# Mutating a minibinder against a sigma factor 70 region 4 protein

A tryptophan marked one edge of the binding site, a helical surface of acidic and hydrophobic side chains on the target, an RNA polymerase sigma factor 70 region 4 type 2 domain-containing protein.

Target sequence: MTEQGTTRDPEARFEALAHVVVEPLHRYLVRRADADVVDDVLSETLLVLWRRIDDVPGLGAGPAVDPDDVLPWCYGVARGCLANARRADRRRLRLVERLTRTHEALPTAPTVHTDLHTALDKLGALDREVVLLWAWEELAPRQIAQVTGMTSNAVSIRLHRAKKKLAGLLERKNSALAGHETSEGRSSR

Starting minibinder, 66 residues: MRSDDELAEALRREFGPRNSLLVKIFERSGGSSDGRKVLAVAFRLRLRQVGDAALRRFFERYFERR

Co-folded model of the target and the binder:
């Protein structure tokens, strides 16, 4: 229950939204970007949310904010901000490569990769994002469609195929750990 | 504060990695009206999480008297 004078107050609405979404947005970005990029992208995301507070679906006038109503749209904003940051970084790296010839090959880095992490790296970028949104952000295909700009049906098809590819990659790793890898058995199907 | 660059520098020096989101908001917004509103909310959220007395005193000096 809000006072009449605060029902359309954009700062109060933004604070109510931020209280619900800042931590989920941070986790979303940590899964997709290096630590030095996360807070840069999150800062831009929050500025966009403030400027577009009236565009946030399901955000009412009151203090109660339902994460399921607002998060898919907010993830879409963060995804766009992250894409912008990656484009700027690629432009910067191309300039650095022209000016310098440096190589950063460390035998111990990365130190630890899970079988799942390695398998996810083998997916195309969009398939990886669909799987992450489903597995970690726990979104339904309809919500993933909202985040990514795809149709709900295209998300469902893509998710099914990506899950099968991951399962196959993980089975090969398990087979290799248990003995010799047997890729011939898979090709007969 | 006299300039937003000086405030950003003070934030980085005093609160650095622990408050990097606050620093990034300030650097990106340049002290604009939009940036000050977002920063005020981010400060309040951070203060609720950690209860840092130095951060609270900084917030009070910067936002409540300016």
């Amino acid at each position: 229950m809000t006072e009449q004078g605060t029902t359309r107050d954009p700062e109060a609405r933004f604070e109510a939204l931020a209280h619900v979404v800042v931590e989920p947005l941070h986790r979303y970005l940590v899964r997709r970007a290096d630590a030095d990029v996360v807070d840069d992208v999150l800062s831009e995301t929050l500025l966009v949310l403030w400027r577009r507070i009236d565009d946030v679906p399901g955000l009412g006038a009151g203090p109660a904010v339902d994460p399921d109503d607002v998060l898919p749209w907010c993830y879409g904003v963060a995804r766009g901000c992250l894409a912008n940051a990656r484009r700027a970084d690629r432009r910067r790296l191309r300039l650095v490569e022209r000016l310098t010839r440096t190589h950063e090959a460390l035998p111990t880095a990365p130190t630890v990769h899970t079988d799942l992490h390695t398998a996810l790296d083998k997916l195309g970028a969009l398939d990886r994002e669909v799987v992450l949104l489903w597995a970690w952000e726990e979104l339904a295909p309809r919500q993933i469609a909202q985040v990514t700009g795809m149709t709900s049906n295209a998300v469902s098809i893509r998710l099914h195929r990506a899950k099968k590819k991951l399962a196959g990659l993980l089975e090969r790793k398990n087979s290799a750990l248990a003995g010799h890898e047997t890729s011939e058995g898979r090709s007969s199907r | 504060m006299r300039s937003d660059d000086e405030l950003a520098e003070a934030l980085r020096r005093e609160f650095g990695p622990r408050n990097s989101l606050l620093v990034k908001i300030f650097e990106r917004s340049g002290g604009s009206s939009d940036g000050r509103k977002v920063l005020a909310v981010a400060f309040r959220l951070r203060l609720r999480q950690v209860g840092d007395a130095a951060l609270r005193r900084f917030f009070e000096r910067y936002f409540e008297r300016r």

The binder met this surface with its second and third helices. However plausible, all structures and binding effects here were computed, not measured.

## Round 1

The mutations were S to N at position 20, D to I at 34 and V to R at 41. On the target, the serine had hydrogen-bonded to D39, the aspartate had engaged W50 and R51, and the valine had touched F14 and E15. Compared with the starting design, the variant showed a large loss of predicted affinity. It could not be placed reliably, perhaps because polar bonds were lost and arginine crowded the site.

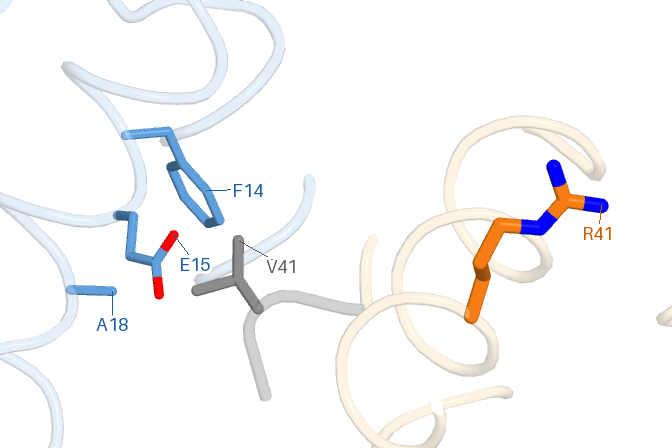
V to R at position 41, overlaid on the earlier pose, with the old side chain gray, the new one orange and target F14, E15 and A18 blue. Only one of the repeated predictions is pictured each time, with dashes for its possible hydrogen bonds; the discussion ignores those that don't recur across predictions.

## Round 2

Next came L to V at position 21, R to L at 28 and R to Y at 48. The leucine had touched target D39, L42 and S43, while binder R28 had salt-bridged target D40 and E44, and binder R48 had hydrogen-bonded to target H19. With these mutations, the binder was predicted to grip far worse. No dependable pose emerged, and losing a positive charge beside two acids was one likely cause.

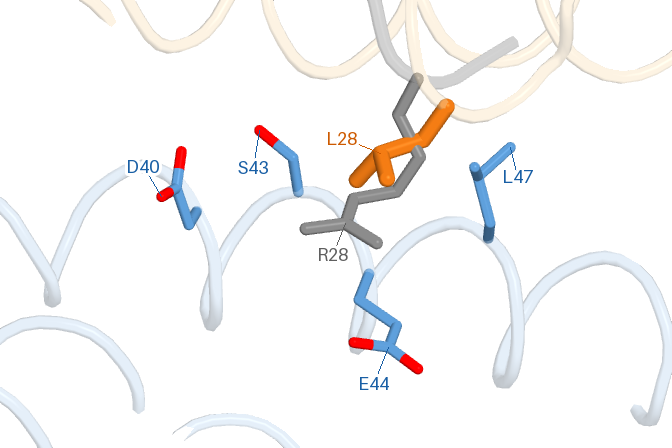
R to L at position 28, with target D40, S43, E44 and L47.

## Round 3

A to R at position 10 and R to F at 46 replaced residues without steady target contacts. The prediction was a regression from the starting design. Binder F46 reached target V22, and binder R28 added packing against target S43, gains that did not explain the decline.

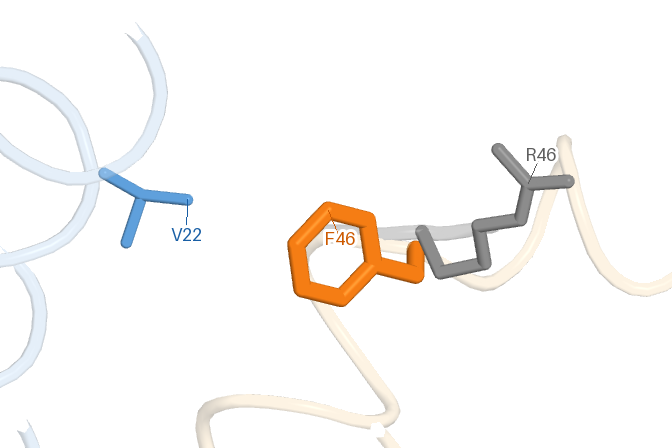
R to F at position 46, with target V22.

## Round 4

This round combined D to Q at position 34, G to M at 35 and V to F at 41. On the target, the aspartate had held W50 and R51, the glycine had grazed L47, and the valine had met F14 and E15. Relative to the starting design, computed affinity fell sharply. The binding mode became uncertain, possibly because three larger side chains overfilled the face of helix 3.

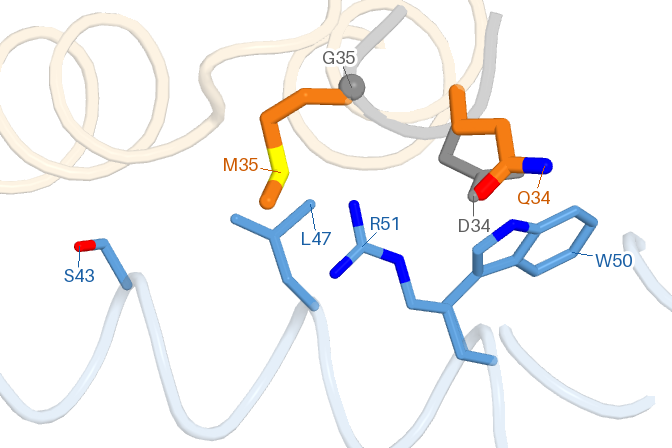
D to Q at position 34 and G to M at 35, overlaid on the earlier pose, with target S43, L47, W50 and R51.

## Round 5

The mutations were L to A at position 21, G to N at 35 and L to F at 45. Binder L21 had rested on target D39, L42 and S43, the glycine had brushed target L47, and binder L45 had covered target A18, H19 and V22. The modelled grip was much worse. No reliable complex formed, suggesting that size might matter at one or more of these positions.

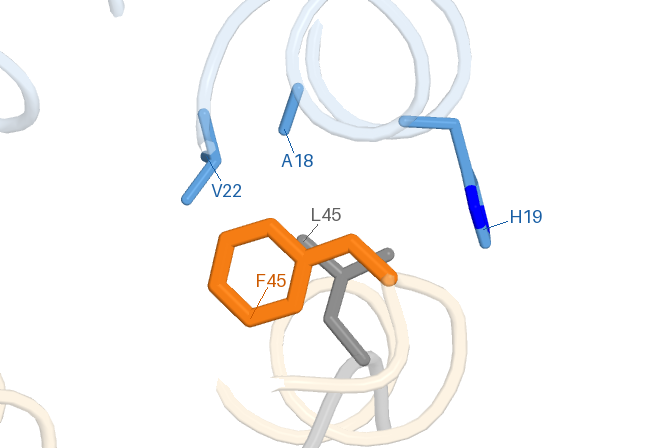
L to F at position 45, with target A18, H19 and V22.

## Round 6

V to A at position 41 shortened a contact with target F14 and E15, and R to H at 48 replaced the hydrogen-bond partner of target H19. The pair was a predicted step back from the starting design. Alanine kept both neighbors, but histidine made no lasting contact. Thinner packing or the missing bond could have been responsible.

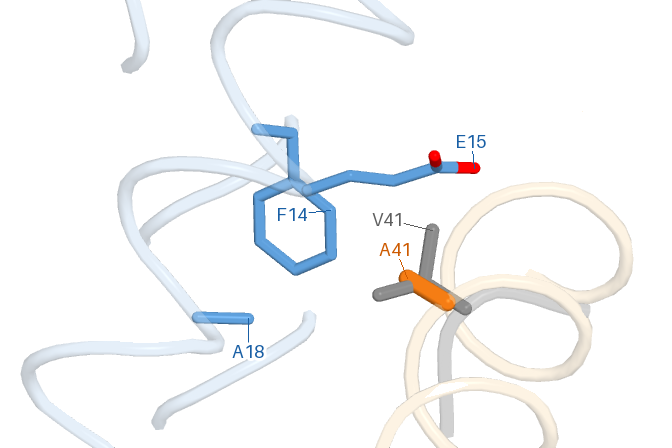
V to A at position 41, with target F14, E15 and A18.

## Round 7

R to N at position 28 came with K to L at 37. The arginine had spanned target D40, S43, E44 and L47, and the lysine had lain against target W50. Against the starting design, the variant lost much of its predicted affinity. It had no trustworthy pose, perhaps because asparagine lacked arginine's reach and charge.

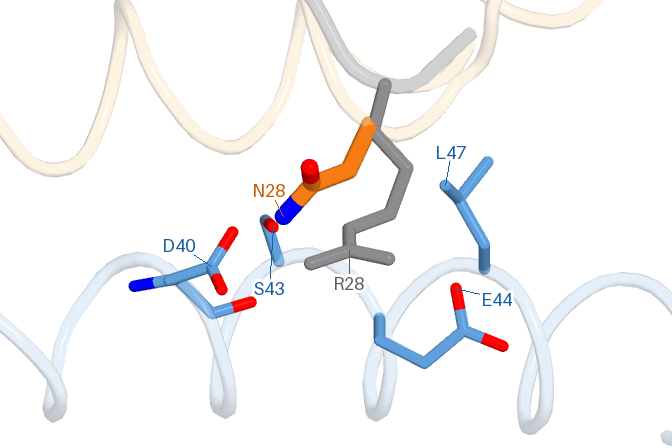
R to N at position 28, overlaid on the earlier pose, with target D40, S43, E44 and L47.

## Round 8

L to N at position 21 and L to Q at 45 changed the leucines that had sat around target L42 and V22, respectively. With both amides, the binder was expected to hold far less well. Its placement was unresolved, plausibly because burying polar groups on hydrophobic patches is costly.

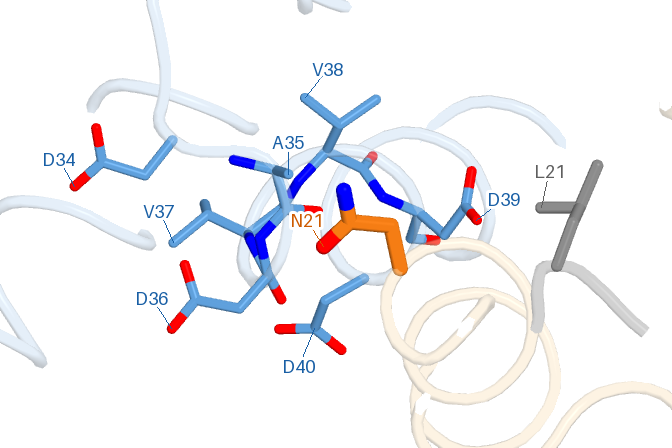
L to N at position 21, overlaid on the earlier pose, with target residues D34 through D40.

## Round 9

S to A at position 29 changed a residue touching target L47, and V to T at 50 changed one with no steady contact. The computed result was an improvement on the starting design, and both mutations were carried forward. Alanine still touched target L47, while binder R28 lost its salt bridge to target E44. A methyl group may have suited the leucine better than a hydroxyl, though neither mutation was tested alone.

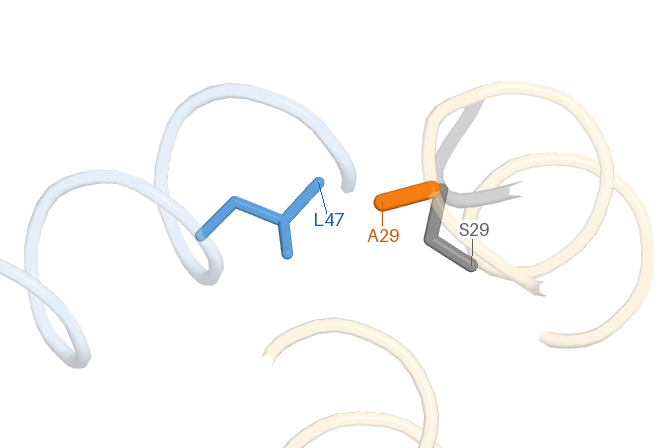
S to A at position 29, with target L47.

## Round 10

The binder received K to A at position 24, L to I at 47 and F to Y at 59. Only the lysine had steadily touched the target, at D39 and D40. Compared with the best design so far, the variant gained predicted affinity, and all three mutations were kept. Alanine touched only target D39, and binder S20, R28 and R44 each shed a contact, so the contacts did not explain the gain.

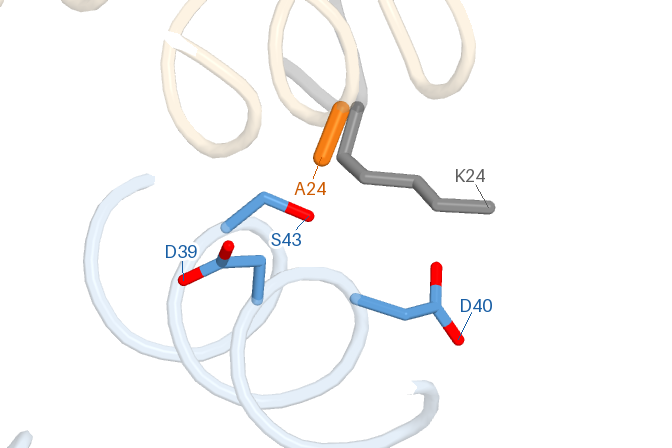
K to A at position 24, with target D39, D40 and S43.

## Round 11

This round made L to N at position 21, A to R at 24 and V to M at 38. The first two residues had shared target D39, and the valine had nestled among target F14, L46, L47 and W50. The binder was predicted to grip far worse than the best design so far. No clear pose was found. Methionine may have overfilled the pocket, but the same asparagine had also featured in round 8.

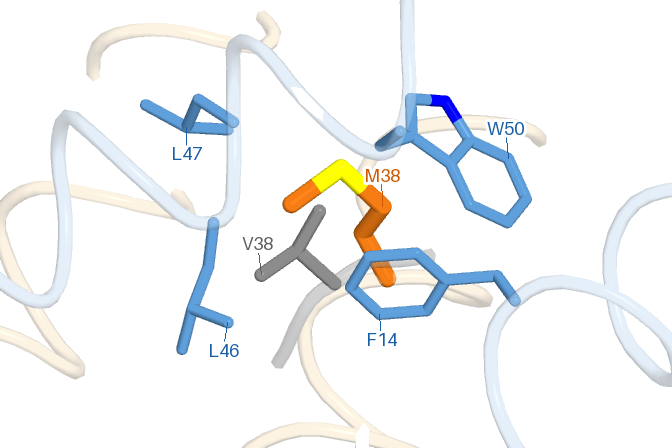
V to M at position 38, with target F14, L46, L47 and W50.

## Round 12

S to K at position 20, R to Y at 28 and D to K at 34 replaced polar partners of target D39, D40 and R51, respectively. The prediction was a large regression from the best design so far. The variant could not be positioned with confidence, probably reflecting lost salt bridges and a positive charge facing target R51.

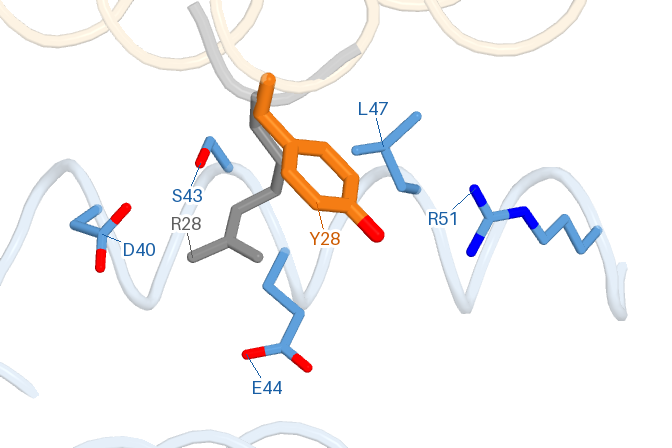
R to Y at position 28, overlaid on the earlier pose, with target D40, S43, E44, L47 and R51.

## Round 13

The mutations were A to G at position 8, N to Y at 19 and A to I at 42, none at a steady target contact. Predicted affinity rose over the best design so far, and all three were carried forward. Binder I42, on helix 3, now reached target L46, as did binder L21. This wider hydrophobic contact was a plausible cause, although it was not isolated.

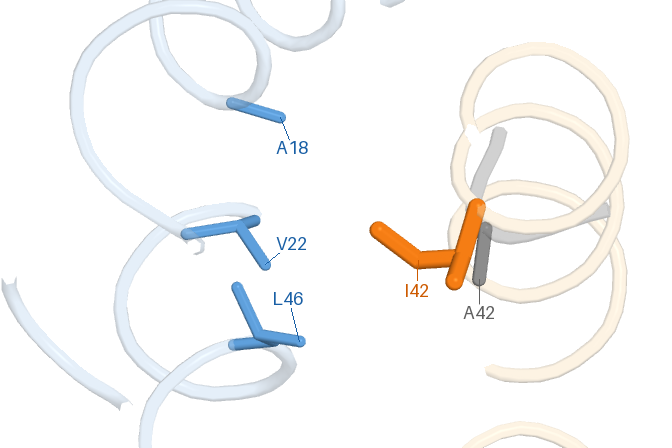
A to I at position 42, with target A18, V22 and L46.

## Round 14

Next were A to I at position 24, D to S at 34 and L to D at 45. On the target, the alanine had touched D39, the aspartate W50 and R51, and the leucine V22. The modelled grip was far weaker than that of the best design so far. No convincing pose remained, perhaps because a salt bridge was removed and a charge faced the valine.

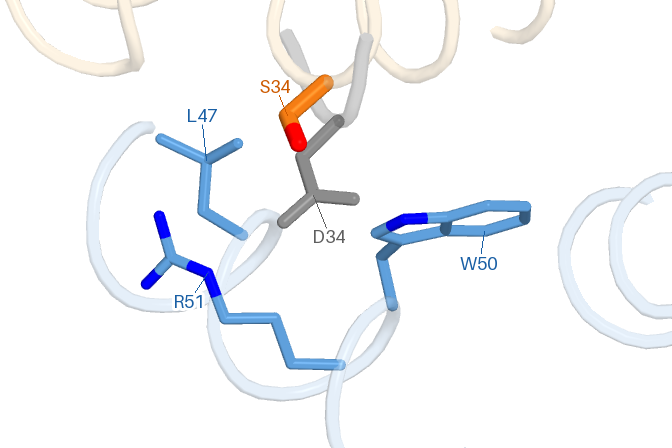
D to S at position 34, overlaid on the earlier pose, with target L47, W50 and R51.

## Round 15

This variant carried S to H at position 20, D to F at 34 and I to M at 42. The serine had bonded to target D39 and the aspartate to target W50 and R51, while the isoleucine had touched target L46. It was a steep predicted decline from the best design so far. On the target, histidine now leaned on D39, phenylalanine on L47 and W50, and methionine on V22 and L46. Binder R48 gained a salt bridge to target E15, and binder K37 lost one to target E11. Added packing apparently could not replace the polar bonds.

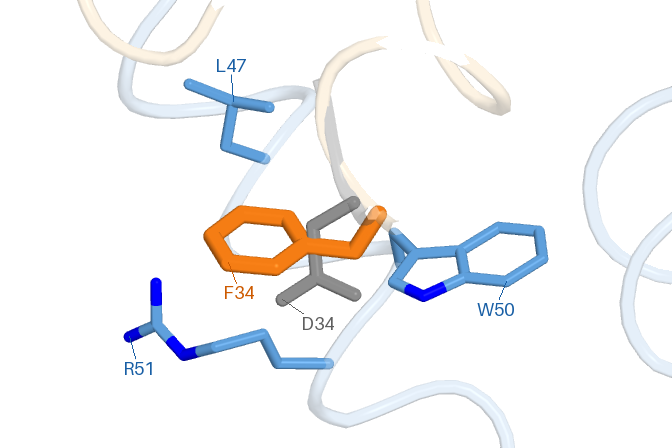
D to F at position 34, with target L47, W50 and R51.

## Round 16

R to I at position 2 and D to P at 4 accompanied A to K at 24. Only the alanine had a steady contact, with target D39. Compared with the best design so far, predicted affinity was about unchanged, and the mutations were not kept. Lysine touched target D39 and D40, but salt bridges to target R51 and E11 were lost elsewhere, so the effects may have cancelled.

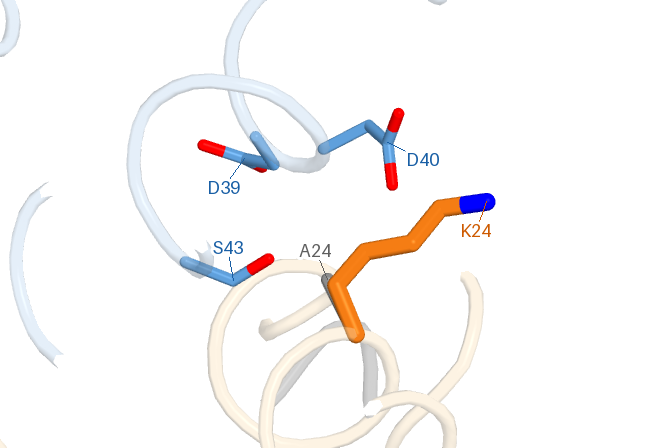
A to K at position 24, with target D39, D40 and S43.

## The final design and what the target favors

The best design overall came from round 13: MRSDDELGEALRREFGPRYSLLVAIFERAGGSSDGRKVLAVIFRLRIRQTGDAALRRFYERYFERR

It combined the mutations of rounds 9, 10 and 13 and was predicted to bind far better than the start, with a confidently modelled interface.

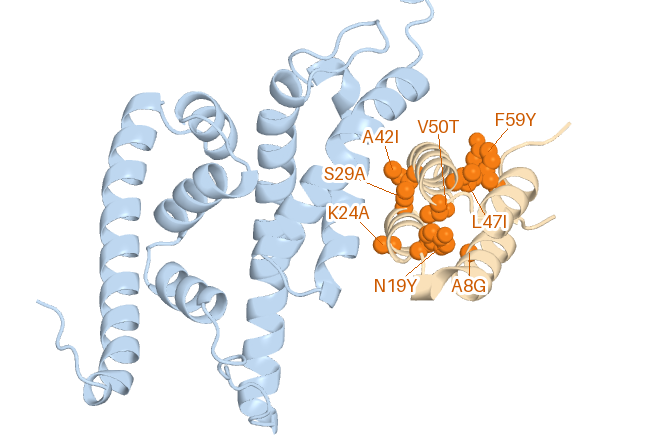
The final complex, with the target pale blue, the binder pale orange and side chains that differ from the start as orange spheres.

The predictions favored a hydrophobic center ringed by matched polar groups. In the center, binder L21 and I42 met target L46, V38 and V41 met target F14, A29 met target L47, and L45 met target V22, all through small or medium aliphatic side chains. Around them, binder R28 paired with target D40 and E44, D34 with target W50 and R51, S20 with target D39, and K37 and R44 with target E11. Position 24 appeared to accept alanine or lysine.

The predictions disfavored replacing binder R28 or D34, putting polar groups at 21 or 45, and enlarging 35, 38 or 41. Because mutations always came in groups, each of these preferences remained an inference.